# Designing a minibinder against a diamine N-acetyltransferase

The target, a diamine N-acetyltransferase from Eubacteriales: MNIYFKKVTSENYKKVILLSVEESQRNFIESNEVSLEESKTGDHWRPVAIYNDNDIIGFAMYGYFHCEKRVWLDRLMIDKNHQGKGYGKIVLKLLINHIISEYKCDEIYLSILKDNVNAQRLYEEFNFRFNGELDISGEFIMVLKI

The starting binder, 71 residues long: MRRRLVRAFPRLRIEAADSPDGSSTRFYAFAEVDGRVREFSATAPAGSTDRIALRFARTVLRAHGLRDLLR

Predicted complex (target, then binder):
């Protein structure tokens, strides 16, 4: 097992957009195609494919929003065929360290739907806490203070 | 093809429109900043929902420091 991140490029784009979550999870995260189109709206976005060895197992998207001075972990998904294998915690740990190394940030922000209880528990295990903010899409903001 | 209103605030208007051939949906955010209207847009897969339009607008507000437009 060797988990790492690579930029989404023309070489891996097709594989990344074919990744999907289970039907029950589709209300909690956009498709990767939607996320990648959003990433074209500014140079602040970092869309990455998540690899285990030679396999793409997931997708994440994060970025630094200069005007807010906030680092956002905006997307994180593991493909349905790779779920239930303990990758979620391992990937999140490595991704947090990756984001800290890139930005040297003191905080990482994310948003979550209230009823996404499994994701909420995962983020709380990594010391994300609700900060009292609610965004216009109806998601609650959590912050990891480093 | 017809644009639909997703959400409006005094200085921010969020709209969506399906492409004429039905292959995609386009999201728009029209933000009034310093008396001028700025347009932001993005393309999404066909059938993309209004919640995705709101997430697009959220990103625009974060990227350009425009959260005050929600007041």
């Amino acid at each position: 097992m060797n988990i790492y991140f690579k930029k989404v490029t023309s070489e891996n784009y097709k594989k990344v957009i074919l990744l999907s979550v289970e039907e029950s999870q589709r209300n909690f995260i956009e498709s990767n195609e939607v996320s990648l189109e959003e990433s074209k709206t500014g140079d602040h976005w970092r869309p990455v494919a998540i690899y285990n060895d030679n396999d793409i197992i997931g997708f994440a998207m994060y970025g630094y929003f200069h005007c807010e001075k906030r680092v956002w972990l905006d997307r994180l998904m593991i493909d349905k065929n790779h779920q239930g294998k303990g990758y979620g915690k391992i990937v999140l740990k490595l991704l947090i360290n990756h984001i800290i190394s890139e930005y040297k940030c003191d905080e990482i922000y994310l948003s979550i739907l209230k009823d996404n209880v499994n994701a909420q528990r995962l983020y709380e295990e990594f010391n994300f806490r609700f900060n009292g903010e609610l965004d216009i899409s109806g998601e609650f903001i959590m912050v990891l203070k480093i | 093809m017809r644009r639909r209103l997703v959400r409006a605030f005094p200085r921010l208007r969020i709209e969506a429109a399906d492409s004429p051939d039905g292959s995609s949906t386009r999201f728009y955010a029209f933000a009034e900043v310093d008396g001028r209207v700025r347009e932001f847009s993005a393309t999404a897969p066909a059938g993309s929902t209004d919640r995705i339009a709101l997430r697009f607008a959220r990103t625009v507000l974060r990227a350009h420091g425009l959260r005050d437009l929600l007041r």

The site on the target combines acidic residues (Glu30, Glu38, Asp74, Asp135, Glu139), aromatic ones (Trp45, Phe65, Trp72) and a loop bearing Ile136 and Ser137. The binder meets it mainly with a helix.

All structures and binding effects here are computed, not measured. Each trial makes replacements in the incumbent, the best binder so far, and they are dropped unless said to carry forward.

## 1. Does predicted binding survive R55H/R62I intact?

No, it weakens sharply. In the incumbent's helix, Arg55 forms salt bridges with target Glu30 and Glu139, and Arg62 with target Asp74 and Asp135. The variant cannot be placed reliably on the target. Losing positive charge against an acidic surface is a plausible cause, though the replacements cannot be judged separately here.

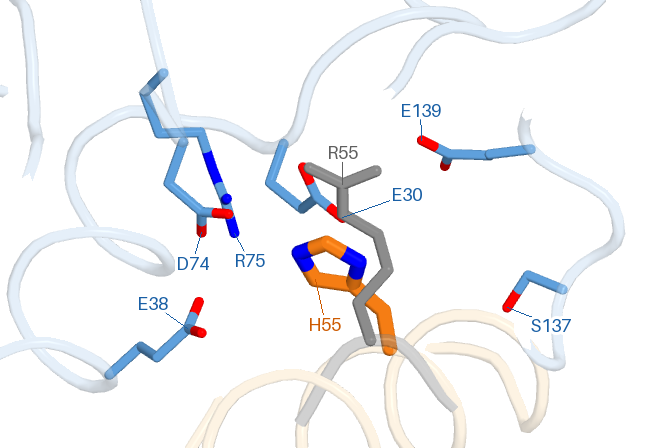
R55H near target Glu30, Arg75 and Glu139, with the old side chain gray, the new one orange and target residues blue. In every panel, a dashed line is a polar contact in that particular model; the discussion ignores those that don't recur across predictions.

## 2. Does R7I/F9Y raise, lower or preserve predicted binding?

It lowers it. Both positions lie on the binder's first strand and only graze target Ile136. Ile7 stays marginal and Tyr9 makes fuller contact, but binder Ile52 leaves target Glu30 and binder Thr59 leaves target Phe65. The cost may be indirect.

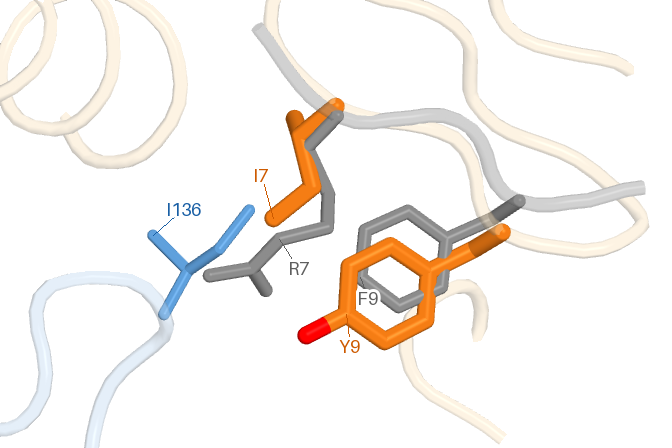
R7I/F9Y beside target Ile136.

## 3. Would I52L/R62K be a step backward?

Yes, modelled binding worsens. In the helix, Leu52 rests on target Val34 instead of Glu30. Lys62 still lies along target Phe65, Glu68 and Trp72 and pairs with Asp74, but misses Asp135. Lysine keeps the charge without arginine's broad hydrogen-bonding head, which may matter, although Leu52 could also contribute.

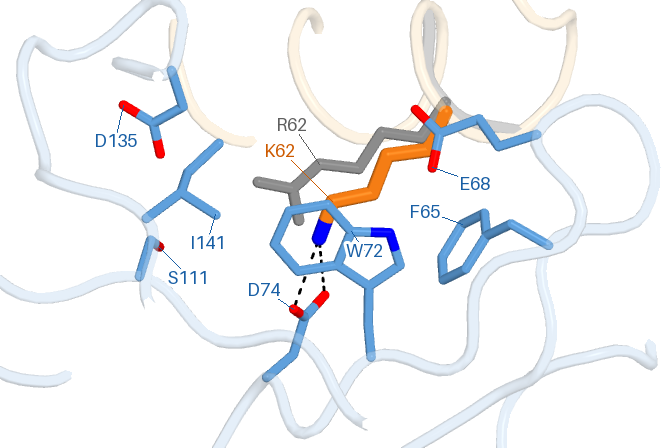
R62K among target Phe65, Trp72, Asp74 and Asp135.

## 4. Is L54F a gain, a loss or neutral?

A large predicted loss. The binder's helix residue 54 rests against target Ser137 as either leucine or phenylalanine. The ring may be awkwardly bulky beside this loop, but the contacts do not explain the drop.

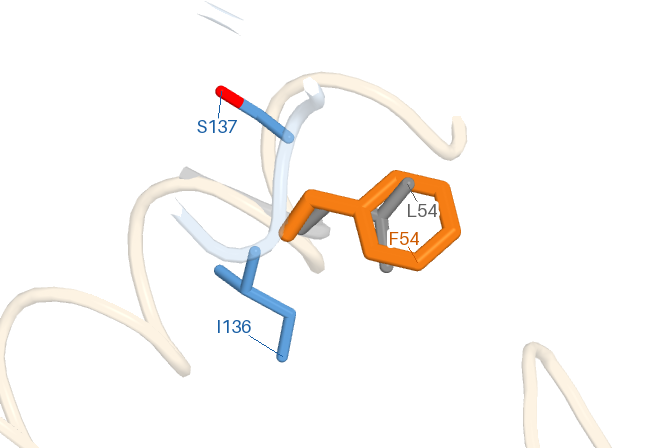
L54F beside target Ile136 and Ser137.

## 5. Does L54F/H64Y retain, exceed or fall short of the incumbent's predicted binding?

It falls short, though by less than L54F alone. Phe54 now touches target Ile136 as well as Ser137. Further along the helix, Tyr64 only brushes target Cys67, as histidine does. H64Y seems to soften the loss, for reasons its own contacts do not reveal.

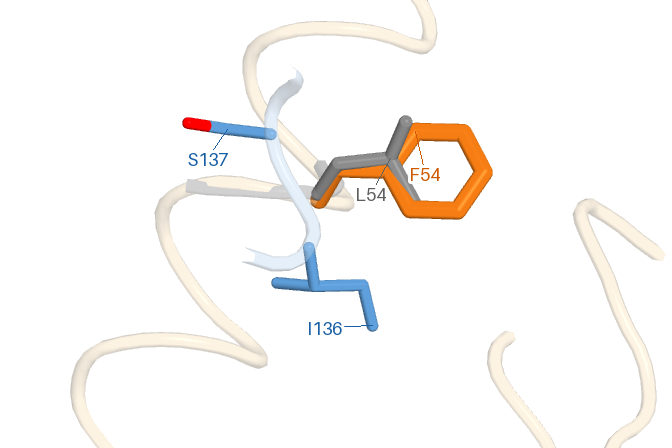
L54F with target Ile136 and Ser137.

## 6. Does predicted binding come through R51N/R67D intact?

No, it weakens. In the helix, the shorter Asn51 loses arginine's hydrogen bond to the backbone of target Asn27. In the following loop, Asp67 gives up a salt bridge with target Glu133 and puts a negative charge near target Glu68. Binder Arg62 also parts from target Asp74. Making the binder less positive probably suits this site poorly.

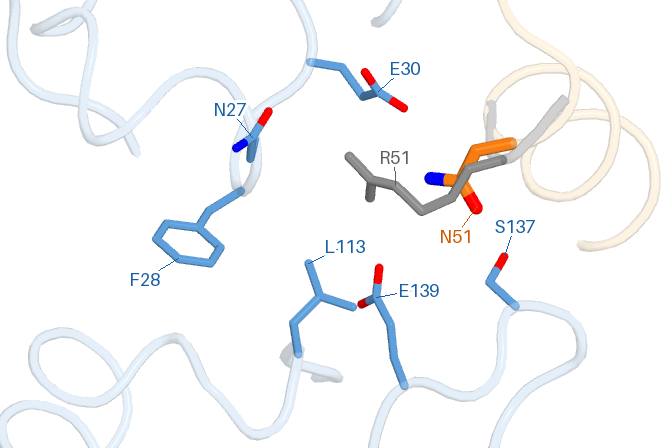
R51N near target Asn27, Glu30 and Ser137.

## 7. Does A63R raise, lower or preserve expected binding?

It lowers it. The helix's small Ala63 sits against target Phe65. Arginine keeps that contact, reaches target His44 and hydrogen bonds to the backbone of target Thr41, while binder Arg62 loses its bridge to target Asp135. The long side chain may disturb its neighbors more than its new contacts repay.

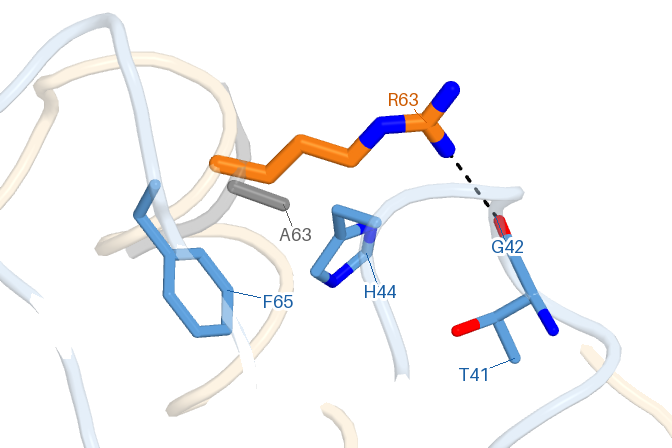
A63R with target Thr41, His44 and Phe65.

## 8. Would R67W set the binder back?

No, predicted binding more or less stands still, and the incumbent stays. Tryptophan in this loop forfeits the salt bridge with target Glu133, but escapes the like charge of target Arg70 and leans on target Glu68. These effects may cancel, and the bridge looks dispensable.

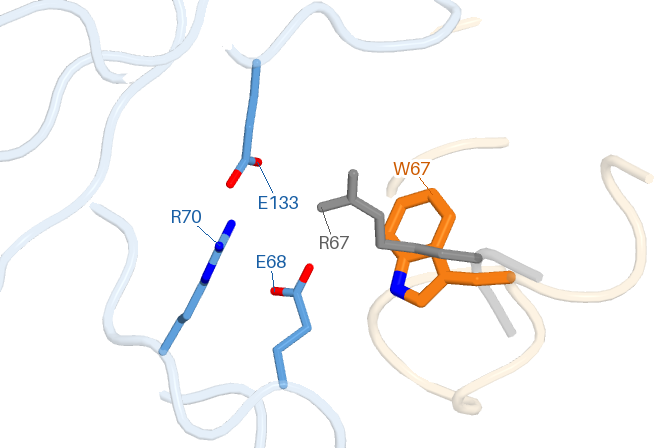
R67W near target Glu68, Arg70 and Glu133.

## 9. Does T43S/R62K count as gain, loss or neutral?

A predicted loss. On a binder strand, Ser43 gives up threonine's faint contact with target Glu37. Lys62 again pairs with target Asp74 but not Asp135, and binder Arg58 loses its own bridge to Asp74. R62K is shared with trial 3, which casts suspicion on lysine without isolating it.

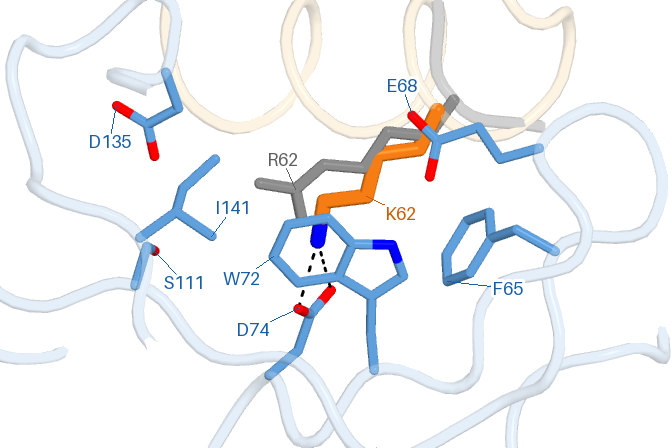
R62K near target Glu68, Trp72, Asp74 and Asp135.

## 10. Does A42G/A57I match, exceed or fall short of the incumbent?

It roughly matches its predicted binding and is not kept. On the strand, Gly42 loses a marginal contact with target Thr41, while in the helix Ile57 settles against target Ile136. That hydrophobic contact may be offset by the salt bridges lost from binder Arg58 to target Glu139 and from binder Arg62 to target Asp135.

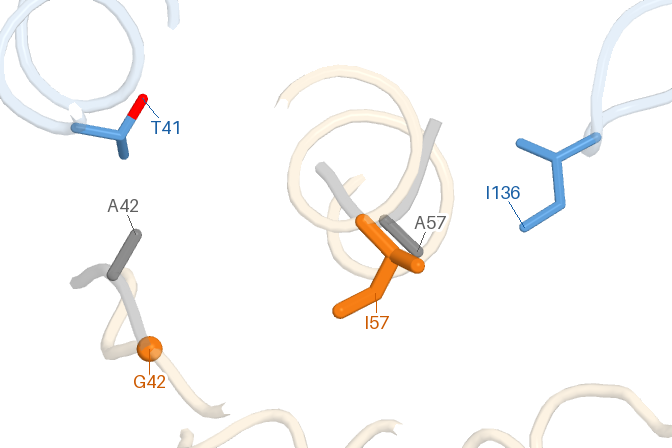
A42G/A57I with target Thr41 and Ile136.

## 11. Does modelled binding survive R62H/L70N intact?

No, it weakens greatly, and no trustworthy pose emerges. Histidine is shorter than Arg62 and mostly uncharged, so it is probably a poor partner for target Asp74 and Asp135. Asparagine also replaces Leu70, the loop residue that covers target Ile136. Either could contribute.

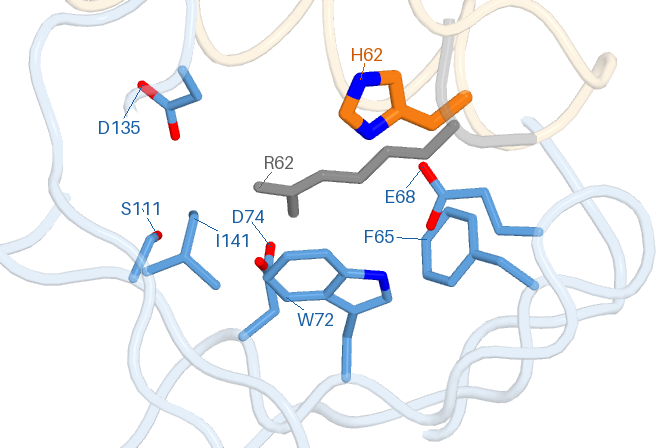
R62H laid onto the incumbent's pose, near target Phe65, Trp72, Asp74 and Asp135.

## 12. Does R62M/H64L raise, lower or preserve computed binding?

It lowers it steeply. Met62 keeps arginine's packing against target Phe65, Glu68 and Trp72 and adds Trp45, but cannot form salt bridges with Asp74 or Asp135. Leu64 remains barely in reach of target Cys67. Packing alone seems insufficient at position 62, though H64L may share responsibility.

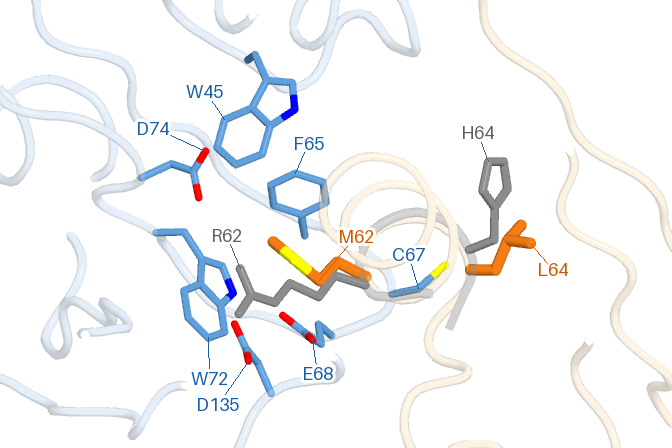
R62M/H64L with target Trp45, Phe65, Cys67, Asp74 and Asp135.

## 13. Would L70Q be a step backward?

No, it is a predicted step forward, and L70Q carries forward in the new incumbent. Near the binder's end, glutamine keeps leucine's contact with target Ile136 and adds a hydrogen bond to that residue's backbone. A side chain long enough to pack, yet polar at its tip, appears to suit this target loop.

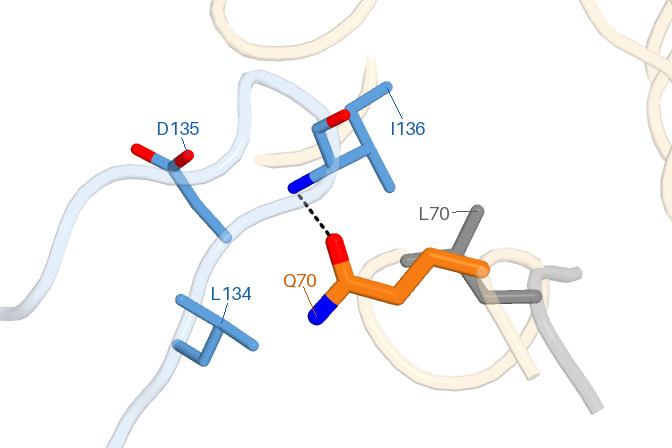
L70Q beside target Leu134, Asp135 and Ile136.

## 14. Is R62H a gain, a loss or neutral?

A large predicted loss. His62 still lies against target Phe65, Glu68 and Trp72, and hydrogen bonds to Glu68, but the bridges to Asp74 and Asp135 are gone. Binder Arg58 also loses target Ser137 and Glu139. This replacement stands alone, so it is the clearest sign that position 62 needs arginine's reach and charge.

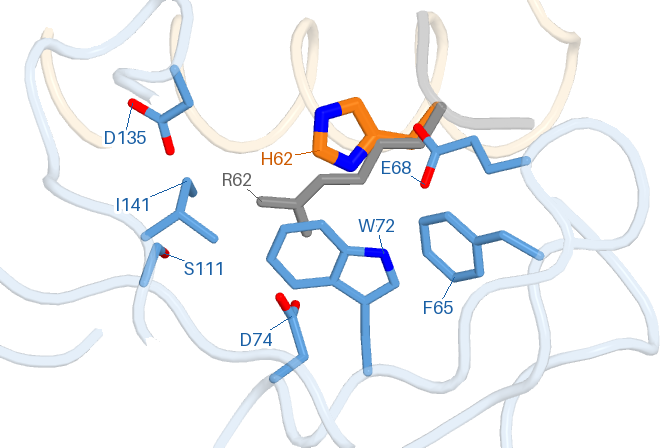
R62H among target Phe65, Glu68, Trp72, Asp74 and Asp135.

## 15. Does R55M retain, exceed or fall short of the incumbent's expected binding?

It retains about the same binding in the model and is not adopted. Methionine still lies against target Glu30, shedding the salt bridges with Glu30 and Glu139 along with the nearby like charge of target Arg75. Binder Arg51 picks up a bridge to Glu30, perhaps compensating. Charge at 55 looks optional, which points to R62I as the likelier problem in trial 1.

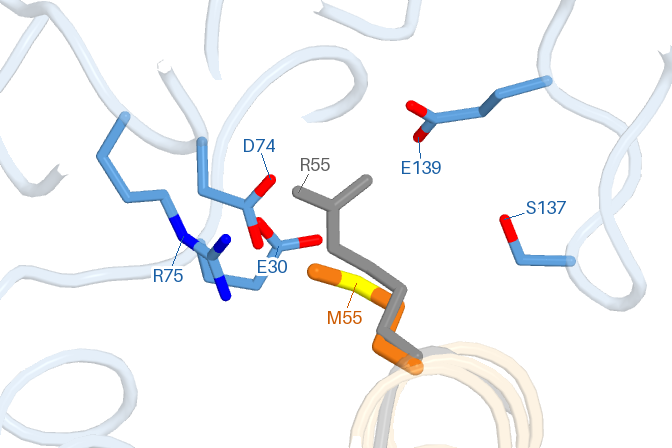
R55M near target Glu30, Arg75 and Glu139.

## 16. Does predicted binding come through A42D/T43F intact?

No, it weakens. On the strand, Asp42 only skims target Thr41, and Phe43 finds no lasting partner. The harm may be indirect, since binder Ile52 loses target Val34 and binder Thr59 loses target Trp45 and Phe65.

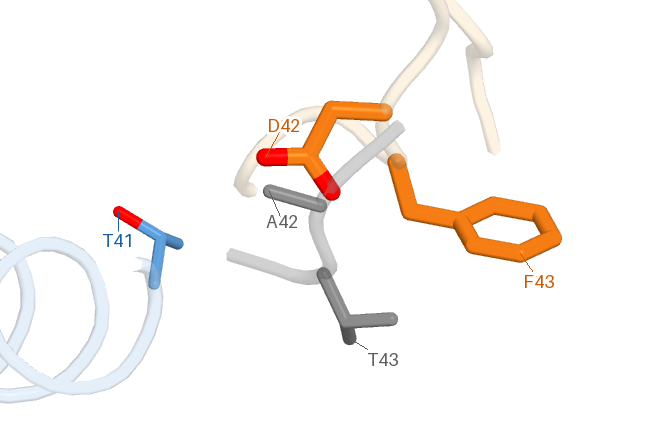
A42D/T43F beside target Thr41.

## 17. Does I52T/A53V raise, lower or preserve predicted binding?

It raises it, and both helix replacements carry forward alongside L70Q. Thr52 trades isoleucine's packing on target Glu30 and Val34 for a hydrogen bond to Glu30, a natural role for a hydroxyl. Val53, like alanine, has no consistent target contact. Binder Phe56 gains target Val34 and Glu37, while binder Gln70 loses its hydrogen bond to target Ile136. Neither replacement can be credited alone.

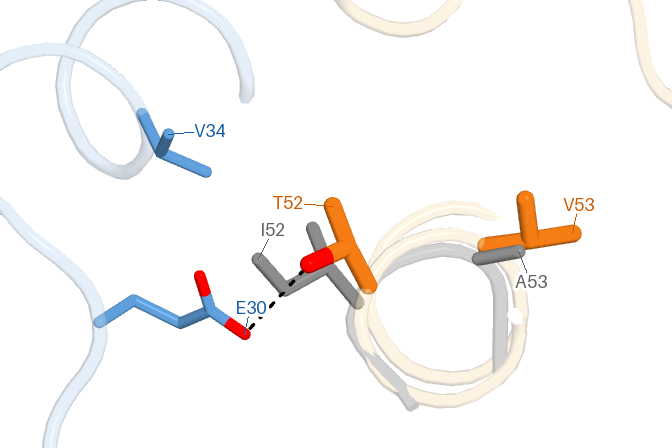
I52T/A53V with target Glu30 and Val34.

## 18. Would F56I set the binder back?

Yes, predicted binding worsens greatly. From the binder's helix, Phe56 spreads across target Val34, Glu37, Glu38 and Thr41, whereas isoleucine keeps only Glu38. This face of the target's helix seems to need a broad ring, beyond hydrophobicity alone.

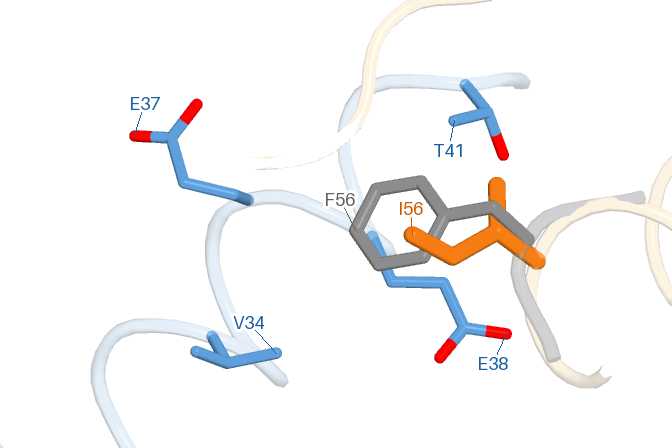
F56I against target Val34, Glu37, Glu38 and Thr41.

## 19. Does L54A/F56K count as gain, loss or neutral?

A large predicted loss. Ala54 still meets target Ser137, but Lys56 hardly reaches target Glu38 and forms no salt bridge despite the acids nearby. Binder Thr52 also loses its hydrogen bond to target Glu30. Given trial 18, the missing ring is the likely cause, though L54A may add to it.

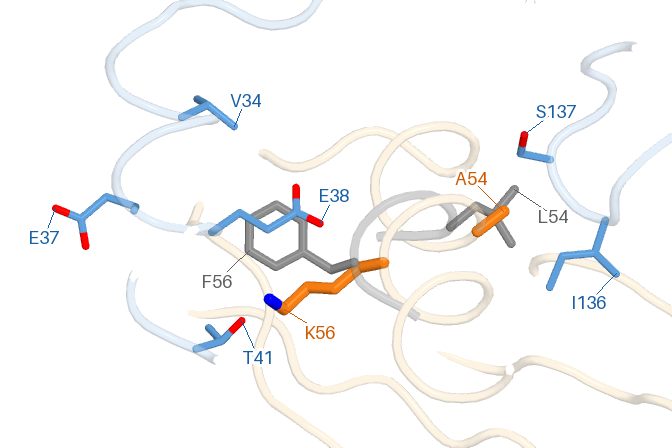
L54A/F56K with target Val34, Glu37, Glu38, Thr41 and Ser137.

## What does this target want from a binder?

The best design comes from trial 17. It carries I52T/A53V/L70Q, has a confidently modelled interface and is predicted to bind far better than the start.

Its sequence: MRRRLVRAFPRLRIEAADSPDGSSTRFYAFAEVDGRVREFSATAPAGSTDRTVLRFARTVLRAHGLRDLQR

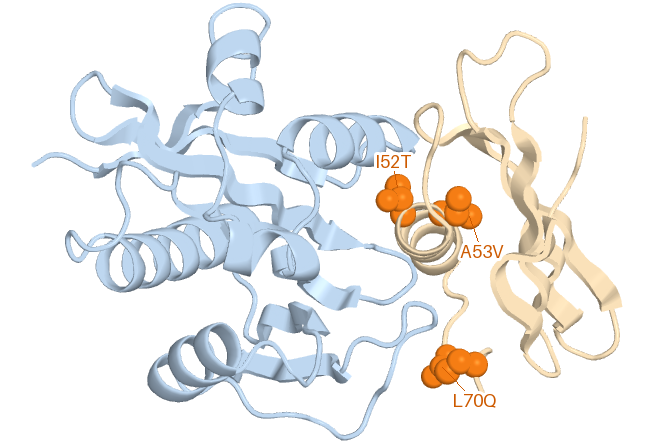
The final complex, with the target pale blue, the binder pale orange and side chains that differ from the start as orange spheres.

The predictions favor a helix built around Phe56 and Arg62. Phenylalanine covers the target's helix from Val34 to Thr41, while arginine combines packing on target Phe65 and Trp72 with a salt bridge to Asp135. Binder Arg58 pairs with target Asp74, Asp135 and Glu139, and binder Thr59 hydrogen bonds to target Glu38 and Trp45. Both look central, although neither is tested by replacement.

At the edges, the predictions favor uncharged polar side chains: Thr52, tried only with Val53, toward target Glu30, and Gln70 toward the target's loop backbone, at Leu134 in the final model. Binder position 55 tolerates methionine, and 67 tolerates tryptophan.

They argue against giving up the ring at 56 or the arginine at 62, and against phenylalanine at 54 or arginine at 63, where the original leucine and alanine fare better.